Side-chain changes in a minibinder against an IS630 family transposase

The target was an IS630 family transposase from Pseudomonadota, and the sequence used may represent a single domain of it.

Target sequence: MRVAPTVTLTSEELSELSRIVASRLSSVRLSLRARMILLAAEGLQNKEIAERLGVDRVQVAGWRKRYLEQRLAGIELDLPRGPIR

Starting binder, 92 residues: SERYFVPLDGEEREASLEEAKRLSREFVEKNKKVPSKGAIFITSVYSEKGRISYWFIFDEKGEPYVMKLIEPKGSIDWEPNVISVEEFLALQ

Co-folded model of the target and the binder:
Amino acid sequence: MRVAPTVTLTSEELSELSRIVASRLSSVRLSLRARMILLAAEGLQNKEIAERLGVDRVQVAGWRKRYLEQRLAGIELDLPRGPIR
Amino acid sequence: SERYFVPLDGEEREASLEEAKRLSREFVEKNKKVPSKGAIFITSVYSEKGRISYWFIFDEKGEPYVMKLIEPKGSIDWEPNVISVEEFLALQ
Repeated sequence: MRVAPTVTLTSEELSELSRIVASRLSSVRLSLRARMILLAAEGLQNKEIAERLGVDRVQVAGWRKRYLEQRLAGIELDLPRGPIR
Repeated sequence: SERYFVPLDGEEREASLEEAKRLSREFVEKNKKVPSKGAIFITSVYSEKGRISYWFIFDEKGEPYVMKLIEPKGSIDWEPNVISVEEFLALQ
């Protein structure tokens, strides 16, 4: 696949992700995941997101996939152990 | 020094300042009359300090607003601000 799957957000999802990235109560990891999703929804590809956030492109792809499958619940918990890291 | 981007087919595409302003105005004027549950990316601006993105949203009553998301480079302190549609259009 040459292009990562499109992420679309409802207004409620955008507001919640924005609250997460603005809140100092959010863990660094949760805030980082929310930023990945926001950038994905703005049309950035995994490579560009990874470069902007200083993270591994494989991690970006994983969190995008988790969000597409489980929405907010997919990013609220740490990943289980596995090779997709 | 600033670079402007607008949505194209699920991705963002670089545009001139004039084109970004025109498309943003057209997009907001068209969509403010058609309530939606979806958040809609309008445009973004990149600079040396980071990125600002603008989103078209609707509140629980169906009233349209714009969310301005300030994304500083290298910082976790992203700042969402809600502004009125009128305030956004005045900037275009």

The site on the target ran across helices and their adjoining loops. It included Leu9, Ser11 and Leu14 near the N-terminus, a largely nonpolar patch around Val21, Ala22, Leu38 and Leu39, and the charged residues Glu42, Glu48 and Arg52.

All effects on binding described here, like the structures themselves, were computed predictions and not laboratory measurements. Each candidate was made from the best design up to that point, called the parent, and was compared with it.

1. With isoleucine in place of the binder's Asp77, the modelled interaction became much stronger. The aspartate, in a loop, had made no lasting contact, whereas isoleucine rested against target Ala22 and Arg24. Next door, binder Trp78 gained a backbone hydrogen bond with target Val21. A nonpolar side chain probably helped the loop settle onto this surface. The change was carried forward.

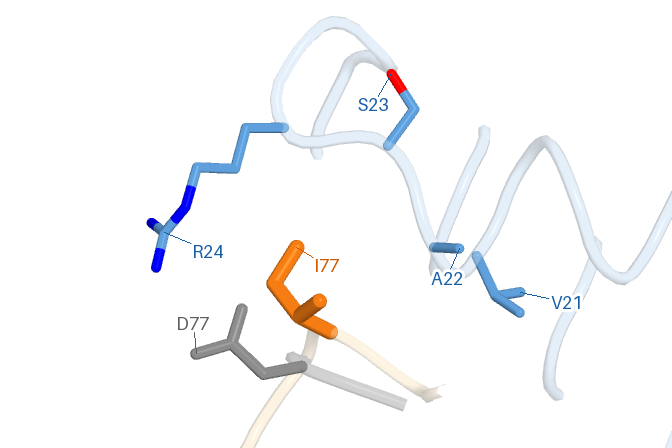
Isoleucine in place of Asp77 near target Val21, Ala22, Ser23 and Arg24, with the old side chain gray, the new one orange and target residues blue. The close-ups each come from a single predicted structure, whose polar contacts are dashed; the discussion ignores those that don't recur across predictions.

2. Lysine in place of the binder's Trp78 made the modelled interaction much weaker. This loop tryptophan had lain against target Val21, Arg35, Leu38 and Leu39, while lysine found no stable partner. The binder shifted and lost hydrogen bonds to target Ser11. A flexible, charged chain was apparently a poor substitute for a broad ring on this patch, and the parent was kept.

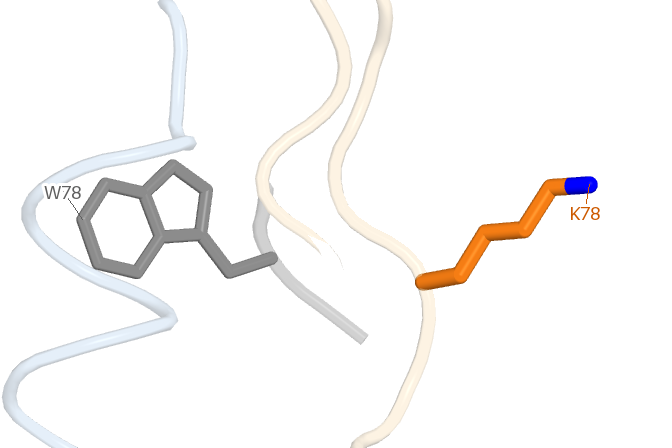
Lysine in place of Trp78, with the parent overlaid on the candidate's pose.

3. Glutamate in place of the binder's Tyr46, together with alanine in place of Ile57, strengthened the modelled interaction. On strand 3, tyrosine's hydrogen bond and packing with target Arg52 gave way to a salt bridge. On strand 4, alanine touched target Ser11 as isoleucine had. The charge pair, reduced bulk or both may have helped, but their effects were not separated. Both changes were carried forward.

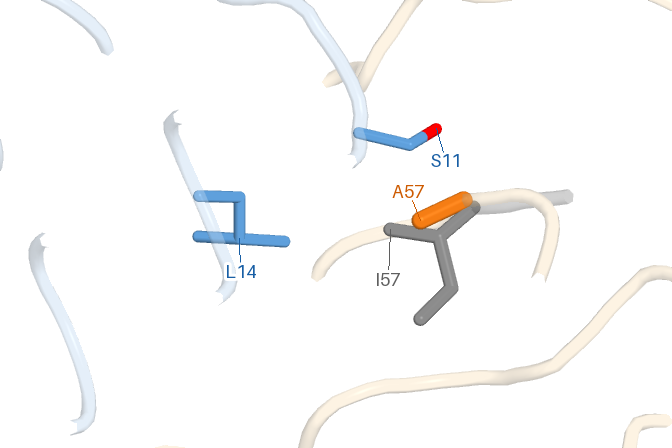
Alanine in place of Ile57, beside target Ser11 and Leu14.

4. Threonine in place of the binder's Phe58 left the modelled interaction about the same. Either residue at this strand 4 position bonded to target Ser11 through its backbone, which may explain why the side chain mattered little. The parent was retained.

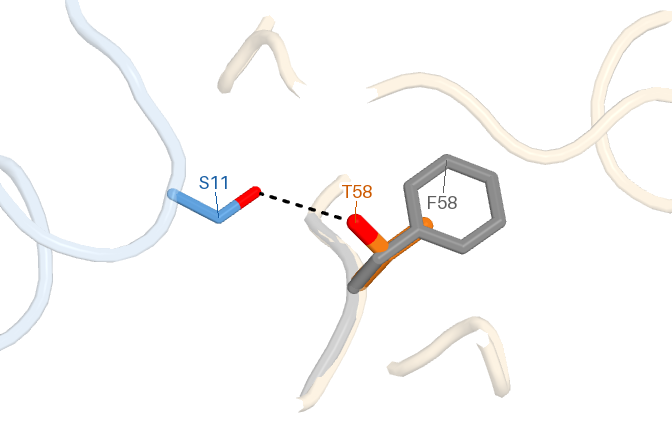
Threonine in place of Phe58, shown with target Ser11.

5. With serine in place of the binder's Ile76, the modelled interaction was essentially unchanged. Isoleucine had leaned on target Arg35, whereas serine only grazed it and target Val21 and Ser31. That loop contact seemed to contribute little, and the change was not adopted.

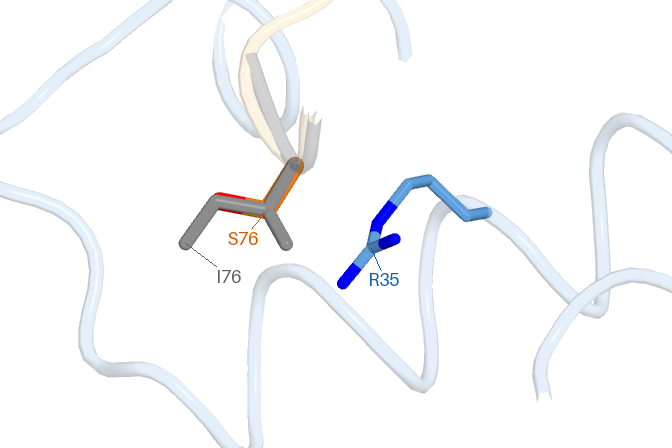
Serine in place of Ile76, shown with target Arg35.

6. The binder received arginine in place of Ala39 and serine in place of Ala57, and the modelled interaction became far weaker. In the parent, loop residue Ala39 had nestled against target Leu9 and Leu14, sharing a backbone hydrogen bond with the former, while binder Ala57 touched target Ser11. The candidate could not be placed reliably, so its contacts were unknown. Arginine may have crowded the backbone pairing, although serine could also have contributed. Neither change was kept.

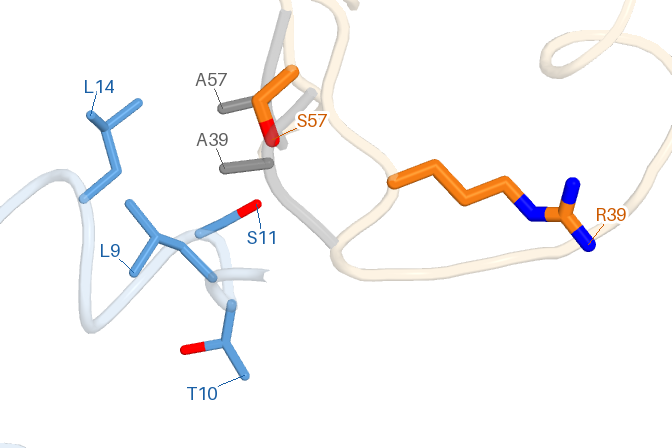
Arginine in place of Ala39 and serine in place of Ala57, overlaid on the parent's pose near target Leu9, Thr10, Ser11 and Leu14.

7. Tryptophan in place of the binder's Glu71 made no appreciable difference to the modelled interaction. It removed a negative charge on strand 5 near target Glu42 and added packing against target Leu39, Arg52 and Leu53. These contacts looked favorable and did not explain the lack of benefit. The parent stayed.

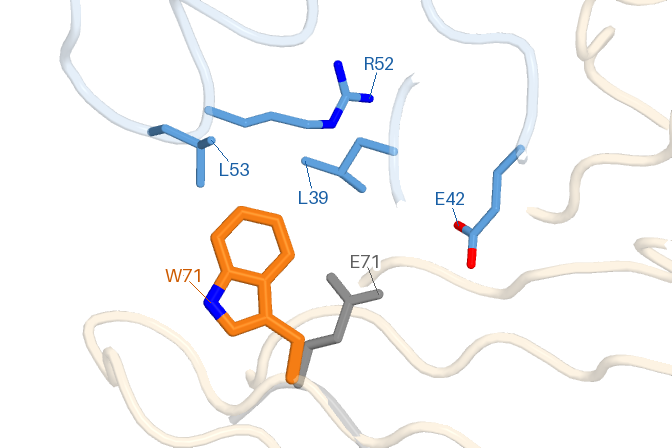
Tryptophan in place of Glu71, among target Leu39, Glu42, Arg52 and Leu53.

8. With arginine in place of the binder's Glu12, the modelled interaction grew stronger. The strand 2 glutamate had touched target Leu44 but sat near the like charge of target Glu42. Arginine preserved the leucine contact and formed salt bridges with target Glu42 and Glu48, while binder Ser44 gained a hydrogen bond to that same Glu42. Turning repulsion into attraction probably outweighed the proximity of target Arg52. This candidate became the parent.

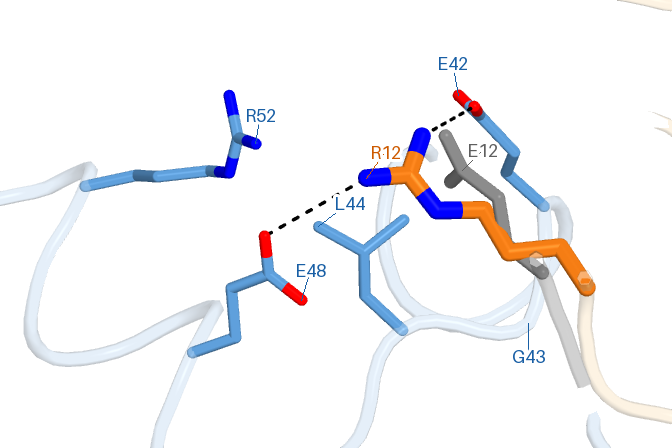
Arginine in place of Glu12, shown with target Glu42, Leu44, Glu48 and Arg52.

9. Glutamine in place of the binder's Lys37 and tyrosine in place of Ile77 left the modelled interaction much as it was. Glutamine maintained its loop's backbone hydrogen bonds to target Ser11. Tyrosine lay against target Ser23 and Arg24 instead of Ala22 and Arg24, plausibly doing a similar job to isoleucine. The pair was not carried forward.

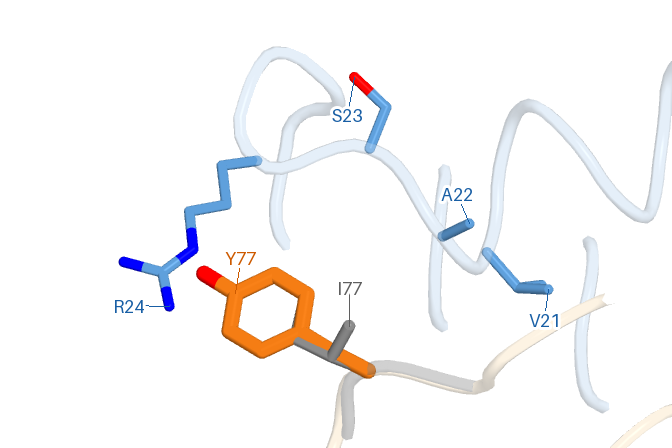
Tyrosine in place of Ile77, beside target Val21, Ala22, Ser23 and Arg24.

10. Aspartate in place of the binder's Trp78, with histidine in place of Pro80, weakened the modelled interaction greatly. Aspartate held none of the ring's contacts, and binder Ile77 came away from target Arg24. Histidine, on strand 6, still met target Ser18 and Ala22 as proline had. Given candidate 2, losing tryptophan was the likelier cause, though histidine was not tested alone. The parent was kept.

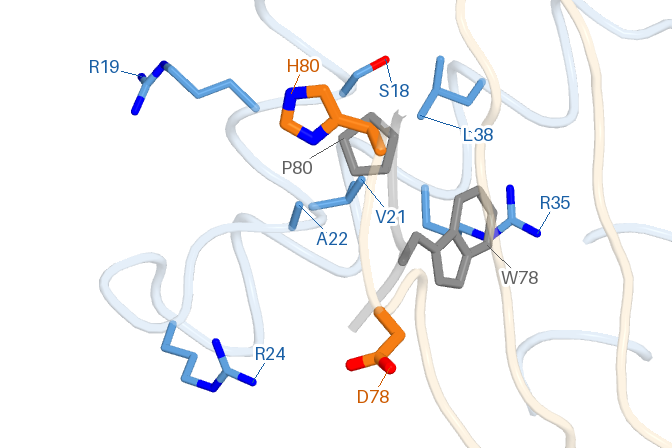
Aspartate in place of Trp78 and histidine in place of Pro80, near target Ser18, Val21, Ala22, Arg35 and Leu38.

11. With isoleucine in place of the binder's Arg12 and arginine in place of Ala57, the modelled interaction was much weaker. No dependable arrangement of the complex emerged. Isoleucine could not supply the salt bridges to target Glu42 and Glu48, and arginine may have been too large for the space beside target Ser11. Either or both could have been responsible, and both were dropped.

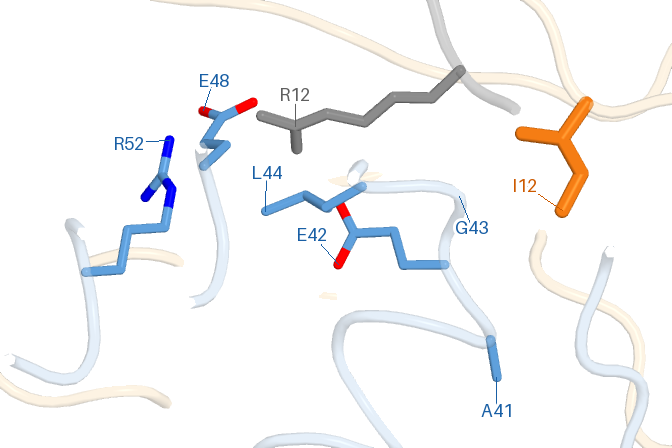
Isoleucine in place of Arg12, overlaid on the parent's pose near target Glu42, Leu44, Glu48 and Arg52.

12. Isoleucine in place of the binder's Leu69 gave a modelled interaction of similar strength. Both side chains reached target Leu38 from strand 5, suggesting that this nonpolar contact tolerated either branching pattern. Leucine was retained.

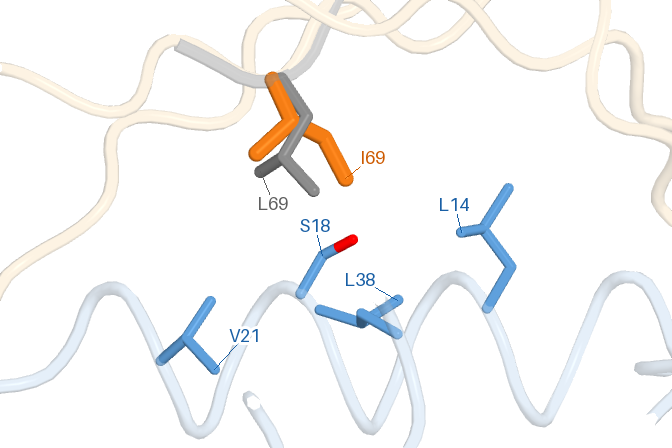
Isoleucine in place of Leu69, shown with target Leu14, Ser18, Val21 and Leu38.

13. The binder received lysine in place of Gly10 and arginine in place of Pro80, and the modelled interaction got weaker. The loop glycine had skimmed target Thr6 and Gly43, and lysine made no consistent contact. Arginine kept proline's packing partners and added hydrogen bonds to target Ser18 and the backbone of target Ser15. However, target Glu42 lost its salt bridge with binder Arg12 and its hydrogen bond with binder Ser44. Those losses may have outweighed the gains, but could not be assigned to either change. The parent stayed.

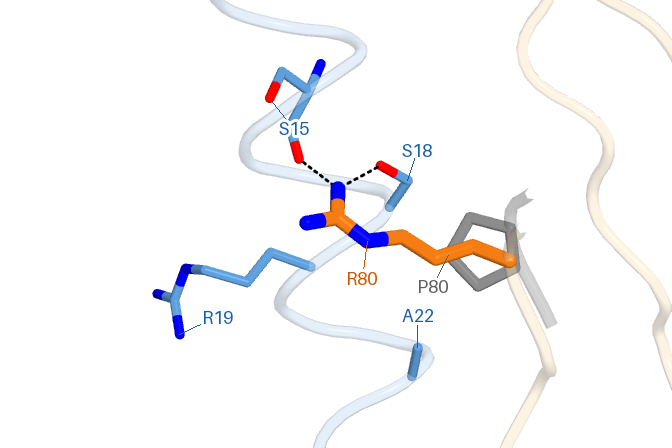
Arginine in place of Pro80, beside target Ser15, Ser18, Arg19 and Ala22.

14. With phenylalanine in place of the binder's Trp55 and tyrosine in place of Ile76, the modelled interaction held about level. On strand 4, phenylalanine covered target Leu14, Ala41 and Glu42 just as tryptophan had, so a smaller aromatic ring appeared sufficient. Tyrosine, like serine before it, only brushed target Val21, Ser31 and Arg35. Neither change was adopted.

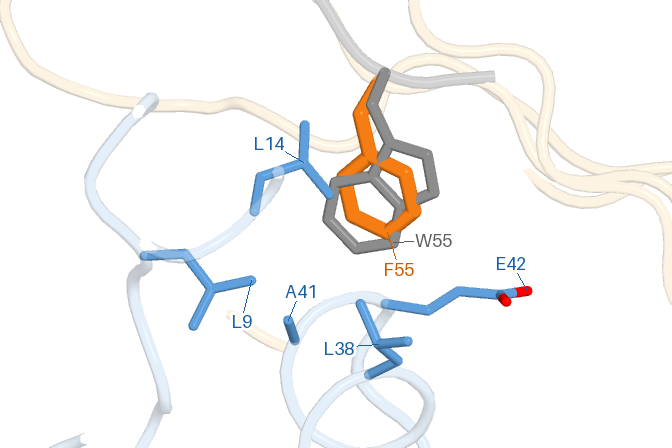
Phenylalanine in place of Trp55, among target Leu9, Leu14, Leu38, Ala41 and Glu42.

15. Methionine in place of the binder's Phe58 left the modelled interaction effectively unaltered. Its backbone hydrogen bond to target Ser11 persisted, although binder Lys37 and Gly38 each lost one to that residue. As with threonine, the position seemed to act through its main chain. The parent was retained.

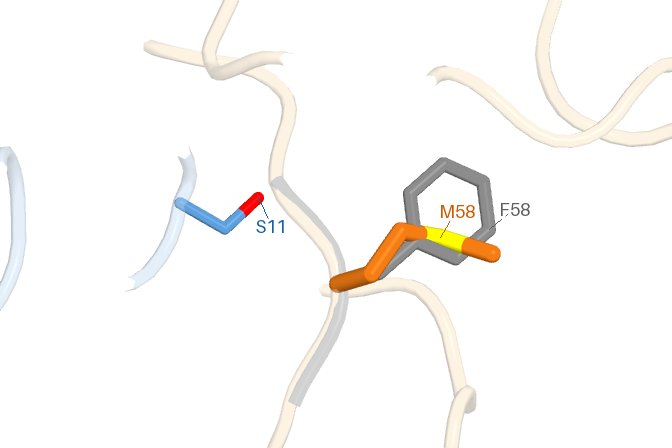
Methionine in place of Phe58, shown with target Ser11.

16. Proline in place of the binder's Ile76 produced no clear change in the modelled interaction. Packing against target Arg35 was exchanged for a backbone hydrogen bond to target Ser31. Along with the serine and tyrosine results, this pointed to a permissive position. Isoleucine stayed.

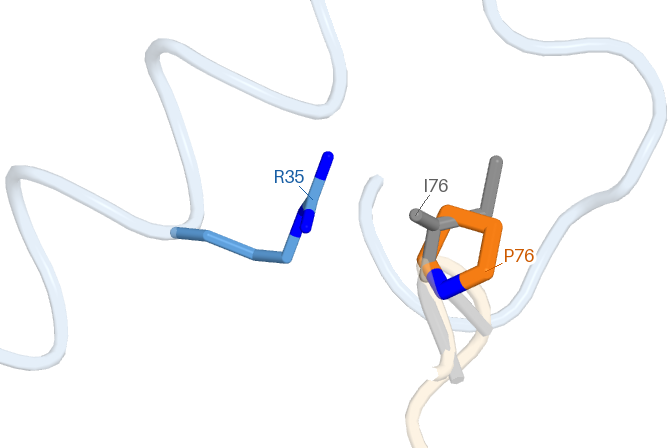
Proline in place of Ile76, shown with target Arg35.

17. With valine in place of the binder's Trp55, the modelled interaction weakened sharply. The ring's contacts with target Leu14, Ala41 and Glu42 disappeared, and the binder moved, leaving valine in only glancing contact with target Val28. Binder Arg12 also lost its salt bridge to target Glu42. Since phenylalanine had been tolerated, valine was probably too short to fill the space. It was not kept.

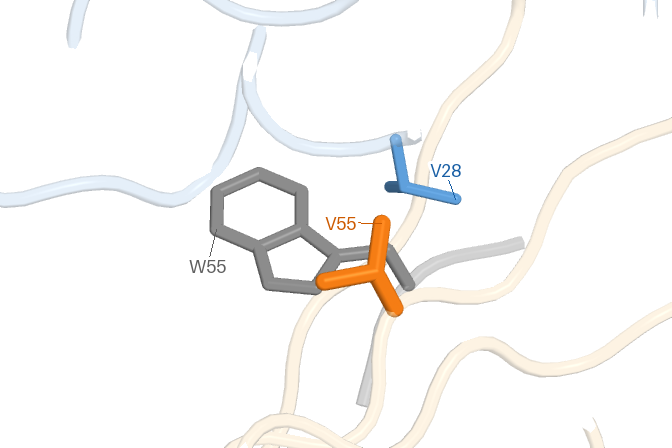
Valine in place of Trp55 near target Val28, with the parent overlaid on the candidate's pose.

18. Threonine in place of the binder's Glu11 and aspartate in place of Trp78 made the modelled interaction far weaker. The strand 2 glutamate had scarcely reached the target, and neither new residue engaged it steadily. The ring's hold on target Val21, Arg35, Leu38 and Leu39 vanished, as did the hydrogen bonds from binder Lys37 and Gly38 to target Ser11. Removal of tryptophan was again the likelier cause, and both changes were dropped.

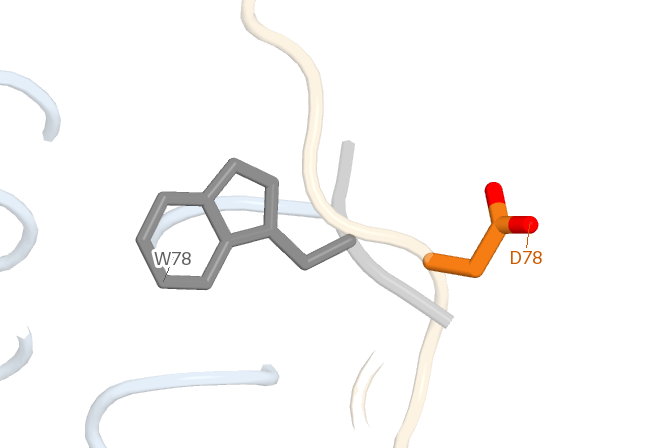
Aspartate in place of Trp78, with the parent overlaid on the candidate's pose.

The best design overall was candidate 8, whose modelled interaction was much stronger than that of the starting binder. It carried arginine in place of Glu12, glutamate in place of Tyr46, alanine in place of Ile57 and isoleucine in place of Asp77.

Final sequence: SERYFVPLDGERREASLEEAKRLSREFVEKNKKVPSKGAIFITSVESEKGRISYWFAFDEKGEPYVMKLIEPKGSIIWEPNVISVEEFLALQ

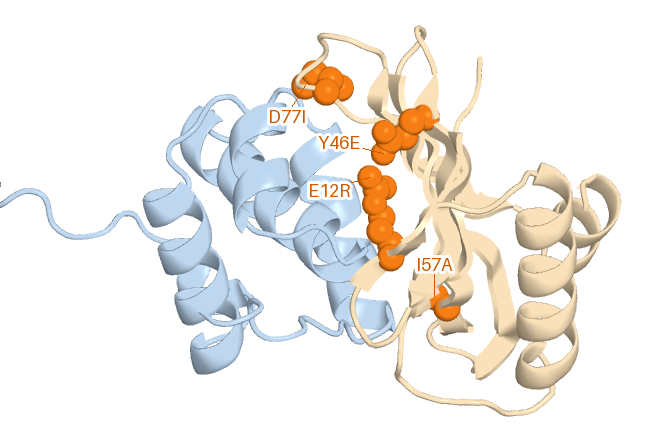
The whole final complex, with the target pale blue, the binder pale orange and the side chains that differ from the start as orange spheres.

The predictions favored a binder with two aromatic anchors: tryptophan at position 78, against target Val21, Arg35, Leu38 and Leu39, and tryptophan or phenylalanine at 55, against target Leu14, Ala41 and Glu42. At binder position 77 they preferred an uncharged side chain able to pack, such as isoleucine or tyrosine. They also favored complementary charge, most clearly arginine at binder position 12 facing target Glu42 and Glu48. Binder Glu46, opposite target Arg52, was supported only in combination with Ala57.

Near target Leu9 and Ser11, the predicted interface relied largely on backbone hydrogen bonds from binder positions 37 to 39 and 58. Alanine remained the prudent choice at binder positions 39 and 57, although the unfavorable replacements there all came in pairs. Binder positions 37, 58, 69, 71 and 76 accepted the alternatives tried without predicted gain. The predictions argued against a charged residue at 78, a small side chain such as valine at 55, and lysine at 10 combined with arginine at 80.